Q: The target is an antitoxin Xre/MbcA/ParS-like toxin-binding domain-containing protein from Roseobacteraceae, possibly just one domain of it: MTEAGDVYPLPTDIATRLSELGMTGAAHTESVKFVYSLRKWTGDTDAAFEWFSELPLPSFGGRTAADLVREGRVDAVKGYIERVATGGFA

The starting binder is a nanobody: QVQLVESGGGLVQPGGRLRLSCAASGFTSPPLAMQWYRQSPGTERELVAAIYGPKDLIDYGDSVKGRFTISRDNAKTTVYLEMNSLKPEDTATYYCSALYNSRTYWGRGTQVTVSS

Here is the predicted structure of the unmutated complex.
């Protein structure tokens, strides 16, 4: 779902890459949104995908954000990013 | 060539303090993440701290929260781990790692021993 007025195409390569990781249904939809929004923070799409799919998270015992989404824990990932972004800046 | 070199390990008493450094070279831009892991003989490698670029977002494993602090210098070539209130269970080889261009790079490790 996109906001009205923006001309950003959905990143088709991200959606395809997430399908190749086995993401389906709601998990796929939420993952596409996450990686797209992470691009704003990371500065590029590949870095956002790397973060989401490959970066172990210390607060979750080394699980990745993708692992948590596959388990249906989308709200945990959202809360984590908000908490770390507001409380973890040096 | 990308290299990560840890230093600062040593022998310290319980309750003591150490500062580890990880010098990174060979990167043309800052890595997406730099992390500290530790491993004792016979155990799995444990992720203890991470600093995520580009905005230096920071996270810790539960076993070290409140005692360890990760930071990065302004040039983003050196990552530090300040370890306070050290316990015997913190004894391990500490490894620096970096996620860069979809690859994970590892240093050779530095030994930390906490013993009375």
């Amino acid at each position: 779902m996109t906001e009205a007025g923006d001309v950003y195409p959905l990143p088709t390569d991200i959606a395809t890459r997430l399908s190749e990781l086995g993401m389906t249904g709601a998990a796929h939809t939420e993952s596409v949104k996450f990686v797209y929004s992470l691009r704003k923070w990371t500065g590029d799409t590949d870095a956002a995908f790397e973060w989401f799919s490959e970066l172990p998270l210390p607060s979750f015992g080394g699980r990745t954000a993708a692992d948590l989404v596959r388990e249906g824990r989308v709200d945990a990932v959202k809360g984590y990013i908000e908490r770390v972004a507001t409380g973890g800046f040096a | 060539q990308v290299q990560l070199v840890e230093s600062g390990g040593g022998l310290v008493q319980p309750g003591g303090r150490l500062r580890l450094s990880c010098a990174a070279s060979g990167f043309t831009s800052p890595p997406l993440a730099m992390q500290w892991y530790r491993q004792s003989p016979g155990t799995e490698r444990e992720l203890v701290a991470a600093i995520y670029g580009p905005k230096d977002l920071i996270d810790y494993g539960d076993s070290v929260k409140g005692r360890f602090t990760i930071s990065r210098d302004n040039a983003k070539t050196t990552v530090y781990l300040e370890m306070n209130s050290l316990k015997p269970e913190d004894t391990a080889t500490y490894y620096c790692s970096a996620l860069y261009n979809s690859r994970t790079y590892w240093g050779r490790g530095t030994q930390v021993t906490v013993s009375s």

How does it sit?

A: All structures and binding effects here are computed, not measured, and numbering runs sequentially along each chain. In CDR1, L32 and A33 lie against target A47, E50, W51 and L55. Binder Q35, L47, A50 and D59 meet the target's P56–S59 loop, while CDR2 also covers target W41, Y80 and V84. In CDR3, L99 touches target L55 and S102 hydrogen-bonds to target E50. This design is the first incumbent, the best so far, against which a trial is judged.

Q: The first trial is D59S. Binder D59 rests against target P58 and hydrogen-bonds to target Y80 and to both backbone and side chain of target S59. Is the variant predicted to hold on as well?

A: No, far less well, and no reliable binding arrangement emerges. Serine is probably too short to replace the carboxylate's hydrogen bonds.

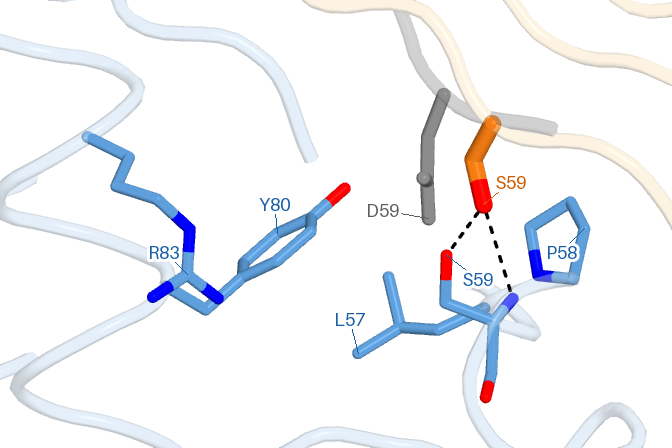
D59S beside target P58, S59 and Y80, with the old side chain gray, the new one orange and the target's residues blue. Dashes in these pictures mark polar contacts in a single prediction; the description keeps to bonds found in a majority of the models.

Q: Binder Y52 touches target W41 and L55 and hydrogen-bonds to Y80; binder L57 touches target W41 and V84. Is predicted binding lost with Y52M/L57Y?

A: No, it gains greatly, and this becomes the incumbent. M52 gives up the hydrogen bond but reaches target W51, and Y57 adds target A85. Flexible methionine may fit better among the tryptophans while tyrosine covers more surface, though their contributions can't be separated.

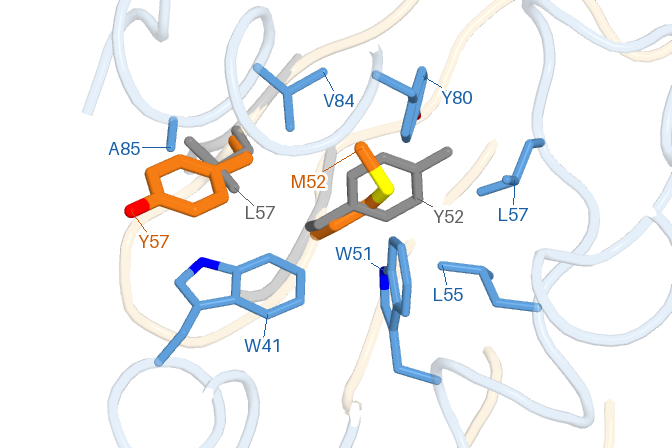
Y52M/L57Y among target W41, W51, L55, Y80 and V84.

Q: Binder L32 touches target E50 and W51, L99 touches target E50, E54 and L55, and S102's backbone bonds to target E50. Assess whether L32R/D59Y/L99Y/S102M, which also replaces the aspartate, damages binding.

A: It does; predicted binding suffers badly, with no dependable placement. Losing D59 is a plausible cause, but any of the mutations could contribute.

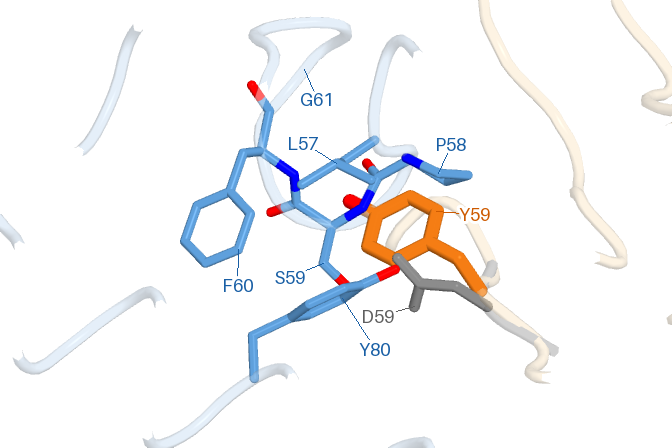
D59Y laid onto the earlier design's pose, near target P58, S59 and Y80.

Q: Binder N101 hydrogen-bonds to target E50 through its backbone. Is N101R predicted to be beneficial, detrimental or neutral?

A: Beneficial, so it is carried forward. The backbone bond stays, and binder Y57 trades target A85 for Y80 and R83. Positive charge may suit this acidic patch, though no salt bridge appears.

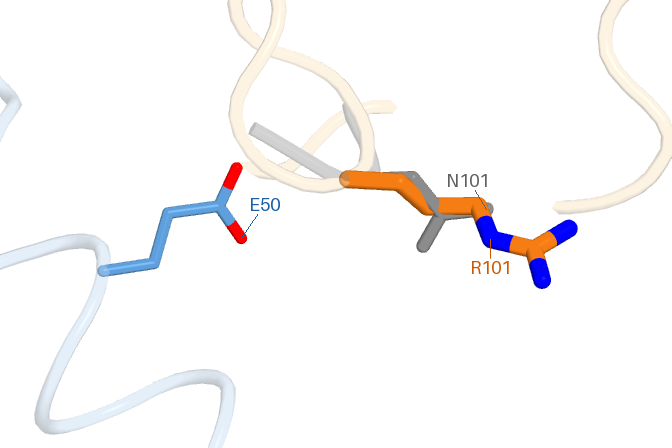
N101R beside target E50.

Q: Binder P54 lies against target W41 and T42. I need a binder at least as good as the incumbent. Does P54T clear that bar?

A: No, it is predicted to fall short. Threonine bonds to target W41's backbone, but binder K55 leaves W41 and Y57 leaves target Y80 and R83. The new bond apparently doesn't repay the lost packing.

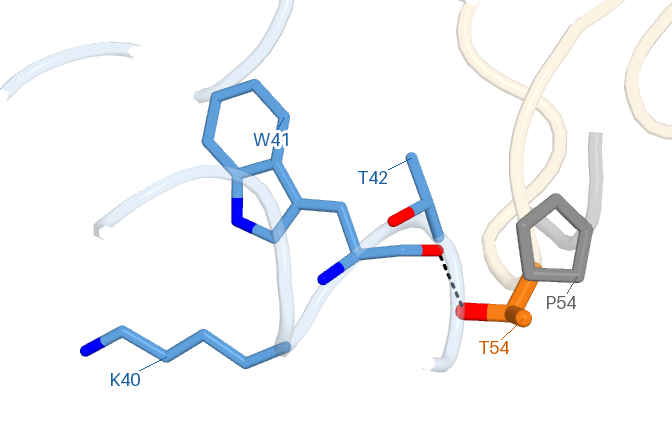
P54T near target K40, W41 and T42.

Q: P54R/Y100G replaces the same proline and a tyrosine that only grazes target E50. Is the binder likely to be stickier?

A: No, likely much less sticky. R54 only brushes target W41, and G100 makes no lasting contact. Binder R101 gains a salt bridge to target D44, but packing on target W41, W51 and E54 thins. Glycine may loosen CDR3, though neither mutation is isolated.

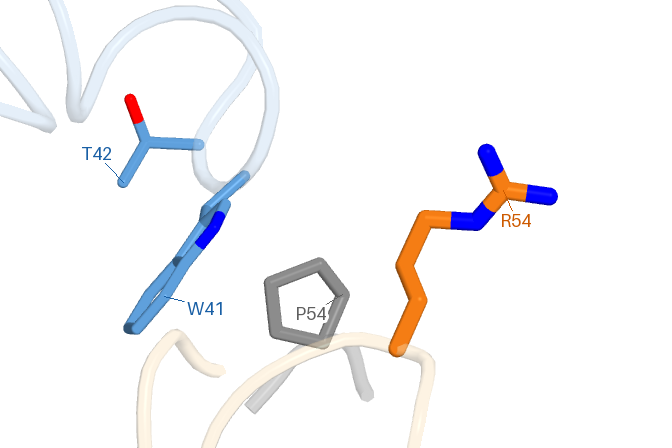
P54R near target W41 and T42.

Q: Binder K55 touches target W41, and D59 bonds to target S59 and Y80. Is K55R/D59E expected to hold on as well as the incumbent?

A: No, far less well. E59 keeps the aspartate's contacts, R55 moves to target T86 and G87, and binder M52 loses target L55. The longer glutamate may displace the binder to keep its bonds, but the arginine could also be responsible.

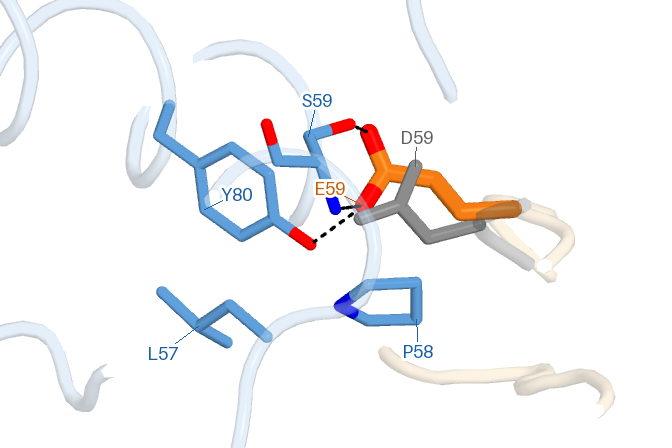
D59E beside target P58, S59 and Y80.

Q: Is predicted binding lost with P54K/K55D/I58Q/L99F? Binder P54 and K55 lie on target W41, I58 grazes target A90, and L99 meets target E50, E54 and L55.

A: No, it improves, and all four mutations join the incumbent. K54 and Q58 make no lasting contact, and D55 only skims target G87 and F89. F99 covers the same residues as leucine, and binder S102 regains a side-chain bond to target E50. The broader ring may pack better, but no trial isolates it.

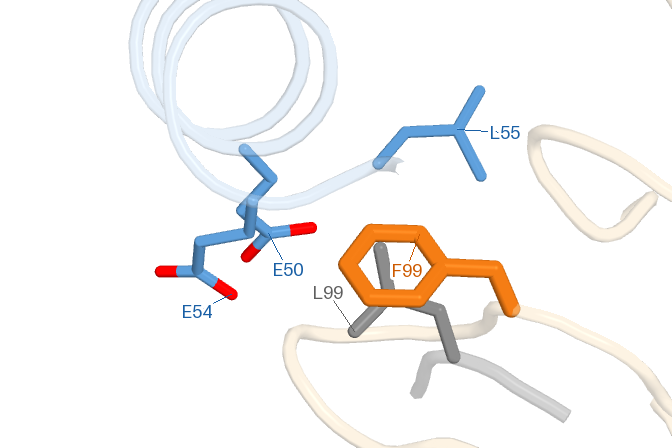
L99F against target E50, E54 and L55.

Q: Binder M52 now touches target W41, W51, L55 and Y80. Y57 touches target Y80, R83 and V84, hydrogen-bonding to R83, while Y100 and R101 make little or no contact. Assess whether M52L/Y57F/Y100Q/R101G damages binding.

A: It does; predicted binding suffers. L52 touches only target W51 and V84, and F57 adds target G87 and G88 but loses the hydrogen bond. Positions 100 and 101 stay largely uninvolved. Poorer filling, the missing hydroxyl or the lost charge could each matter.

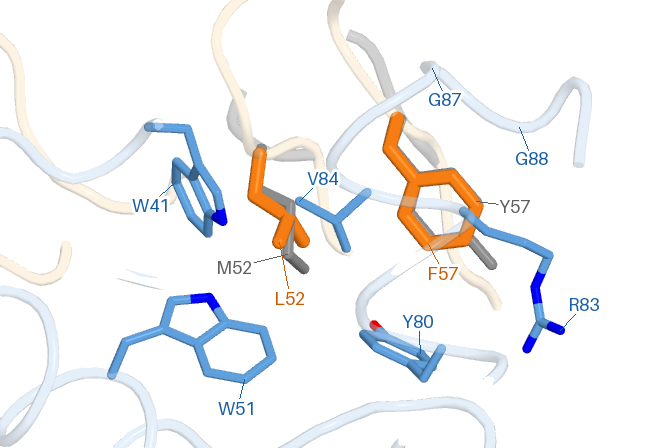
M52L/Y57F among target W41, W51, Y80, R83 and V84.

Q: Binder Y57 bonds to target R83, and S102 to target E50 and E54. Which predicted label fits Y57L/S102Y: beneficial, detrimental or neutral?

A: Detrimental. L57 touches target W41, V84 and A85, leaving Y80 and R83. Y102 adds bonds to target R17 and D46 and packs on F49, but lacks serine's side-chain bonds to the glutamates. The new contacts seemingly don't make up for the old.

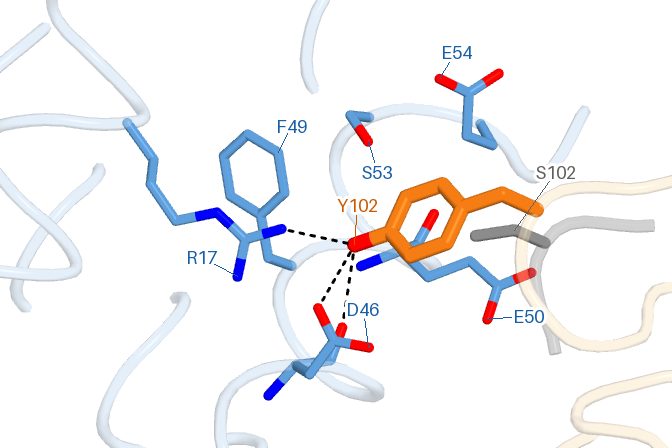
S102Y near target R17, D46, F49, E50 and E54.

Q: Binder A50 sits against target P58. Does A50V at least match the incumbent?

A: No, it is predicted to fall short. Valine still touches P58, but binder Q35 loses its bond to target P56's backbone. The extra bulk probably nudges the target loop away.

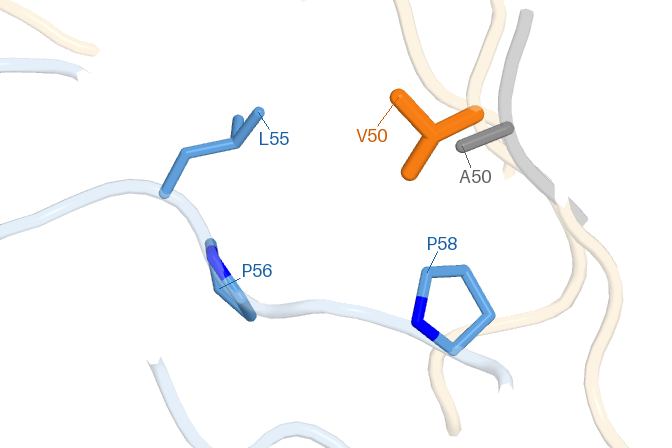
A50V beside target L55, P56 and P58.

Q: Binder L32 now touches target T42, A47 and W51. Is L32F likely to make the binder stickier?

A: No, likely about unchanged, so the incumbent stays. Phenylalanine keeps target T42 and W51 and swaps A47 for W41, apparently an even exchange of nonpolar contact.

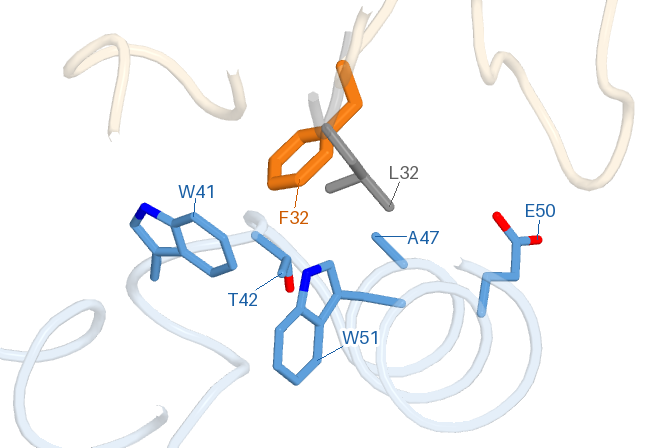
L32F near target W41, T42, A47 and W51.

Q: D59M puts methionine where the binder's aspartate bonds to target S59 and Y80. Is it predicted to hold on as well?

A: No, far less well, with no trustworthy arrangement. Methionine has the reach, but presumably cannot satisfy those hydrogen-bond donors.

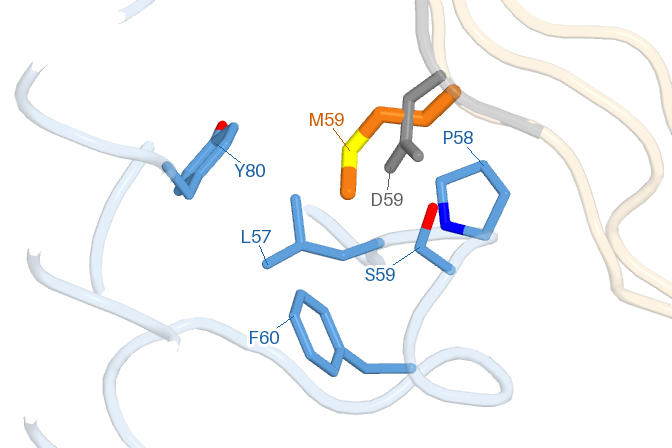
D59M near target P58, S59 and Y80.

Q: Binder M52 lies among the target's aromatics, D55 skims target G87 and F89, Y57 bonds to target R83, and F99 covers target E50, E54 and L55. Is predicted binding lost with M52Q/D55K/Y57L/F99L?

A: Yes, it declines sharply. Q52 hydrogen-bonds to target W51 and Y80 but packs only on L55. K55 has no stable partner, L57 touches only target V84, and L99 keeps the ring's partners. Reduced nonpolar packing is a likely cause, though no single mutation can be blamed.

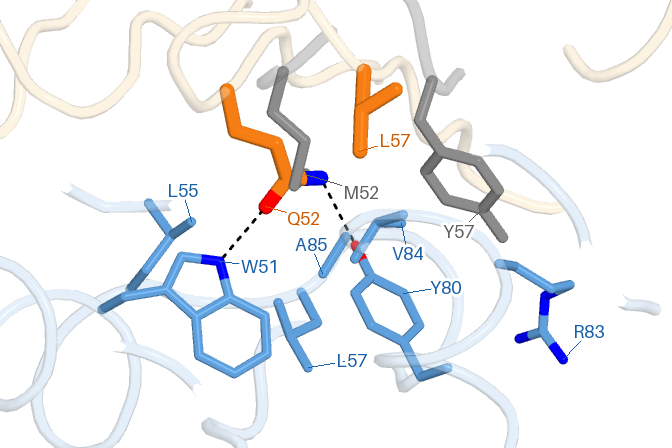
M52Q/Y57L among target W51, L55, Y80, R83 and V84.

Q: Binder A50 touches target P58, and F99 sits by the target's glutamates and L55. Assess whether A50H/F99Y damages binding.

A: It does; predicted binding suffers badly, and the placement becomes uncertain. Histidine probably crowds a spot where even valine costs something, though tyrosine may contribute.

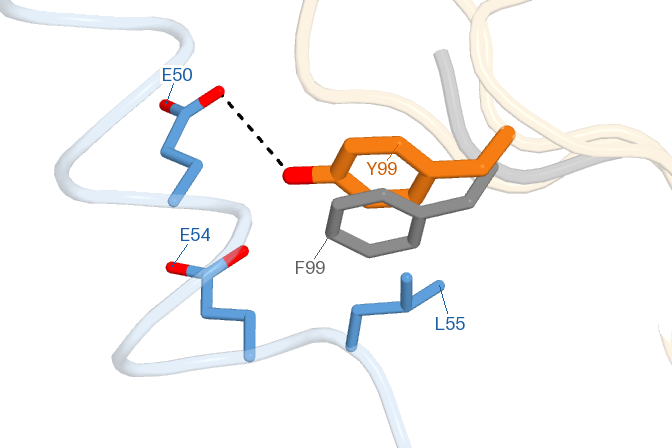
F99Y near target E50, E54 and L55.

Q: Binder L32 touches target T42, A47 and W51, G53 grazes target W41, Y57 bonds to target R83, and D59 to target S59 and Y80. Is L32F/G53V/Y57F/D59S predicted to be beneficial, detrimental or neutral?

A: Strongly detrimental, with no reliable arrangement. D59S is the leading suspect, since alone it does similar harm to the starting design.

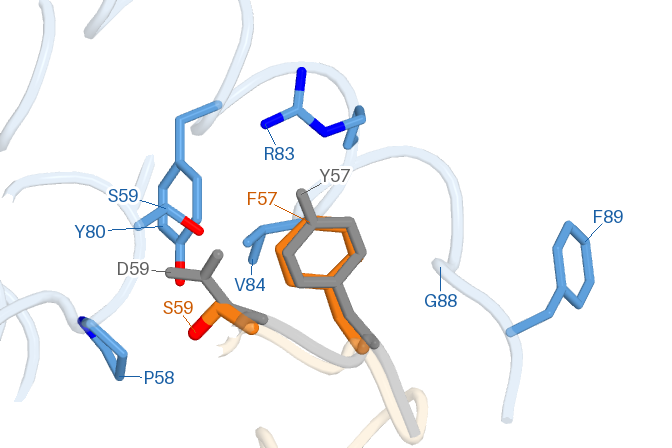
Y57F/D59S near target S59, Y80, R83 and V84.

Q: Does D59Y alone, replacing the aspartate that bonds to target S59 and Y80, at least match the incumbent?

A: No, it is predicted to fall far short, without a credible placement. A bulky ring with one hydroxyl probably cannot stand in for a compact carboxylate.

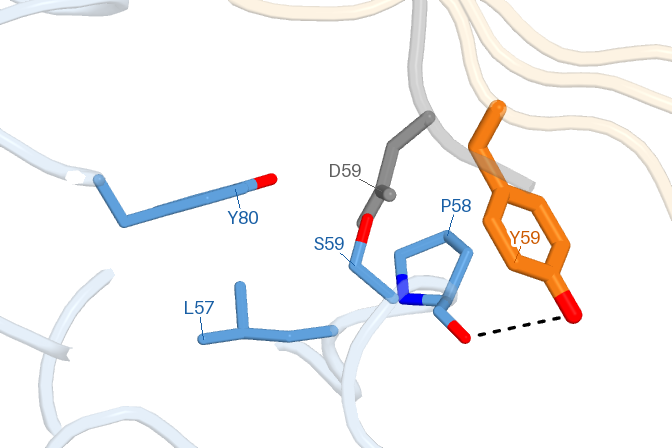
D59Y near target P58, S59 and Y80.

Q: L32R/A33M/D55N/D59W changes binder residues facing target W51, L55, F89 and S59, respectively. Is it likely to be stickier?

A: No, likely much less sticky, and no dependable complex emerges. Losing the carboxylate could suffice, and larger side chains in CDR1 may add crowding.

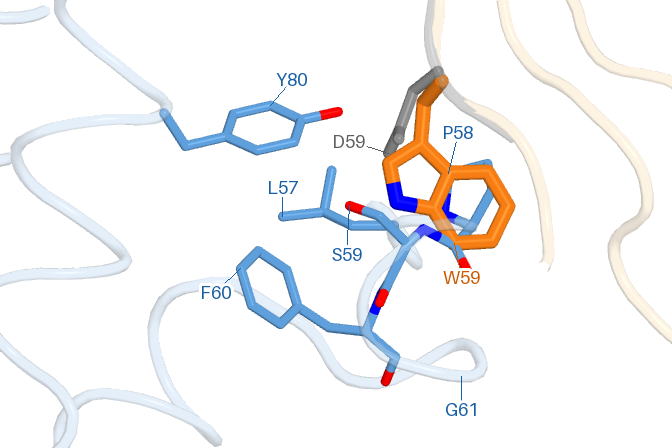
D59W laid onto the earlier design's pose, near target P58, S59 and Y80.

Q: Binder S102 bonds to target E50 and E54 through its side chain, and to E50 through its backbone. Is S102L expected to hold on as well?

A: No, less well. Leucine keeps the backbone bond and rests against E50, but has no hydroxyl for the glutamates, which probably explains the drop.

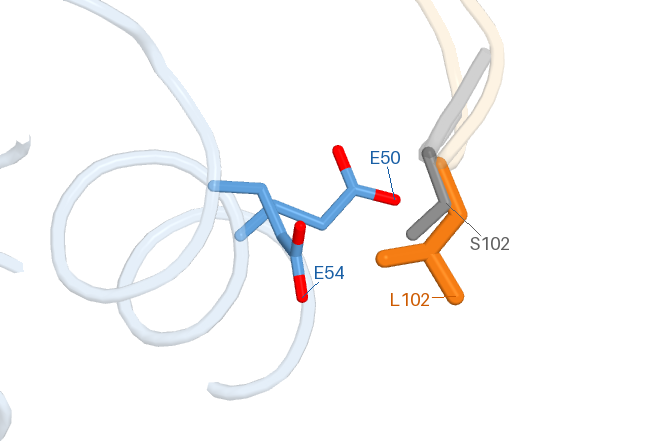
S102L beside target E50 and E54.

Q: Which design is best overall?

A: The one carrying Y52M/P54K/K55D/L57Y/I58Q/L99F/N101R, predicted to bind far better than the start, with a confidently modelled interface: QVQLVESGGGLVQPGGRLRLSCAASGFTSPPLAMQWYRQSPGTERELVAAIMGKDDYQDYGDSVKGRFTISRDNAKTTVYLEMNSLKPEDTATYYCSAFYRSRTYWGRGTQVTVSS

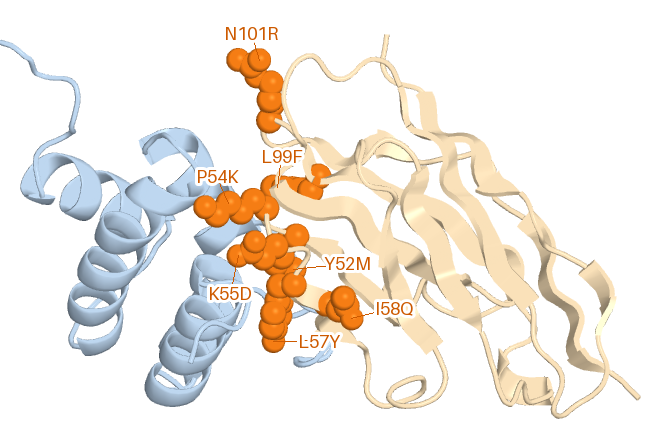
The final complex, target pale blue and binder pale orange, with side chains that differ from the start as orange spheres.

Q: What does this target want from a binder?

A: Above all, the predictions favor aspartate at binder position 59, bonding to target S59 and Y80. Every variant replacing it fares far worse, including one with glutamate. Nearby they favor a small alanine at 50, leaving binder Q35 and L47 against the target's P56–P58 stretch.

For the target's aromatic patch, they favor methionine at 52 and tyrosine at 57, whose hydroxyl can bond to target R83, although neither is tested alone. Position 32 accepts leucine or phenylalanine. Near target E50 and E54, they favor serine at 102 and arginine at 101, with phenylalanine at 99 reaching target L55 as part of a combined gain.

They argue against bulk at 50, large side chains at 102, and trading nonpolar packing for new hydrogen bonds.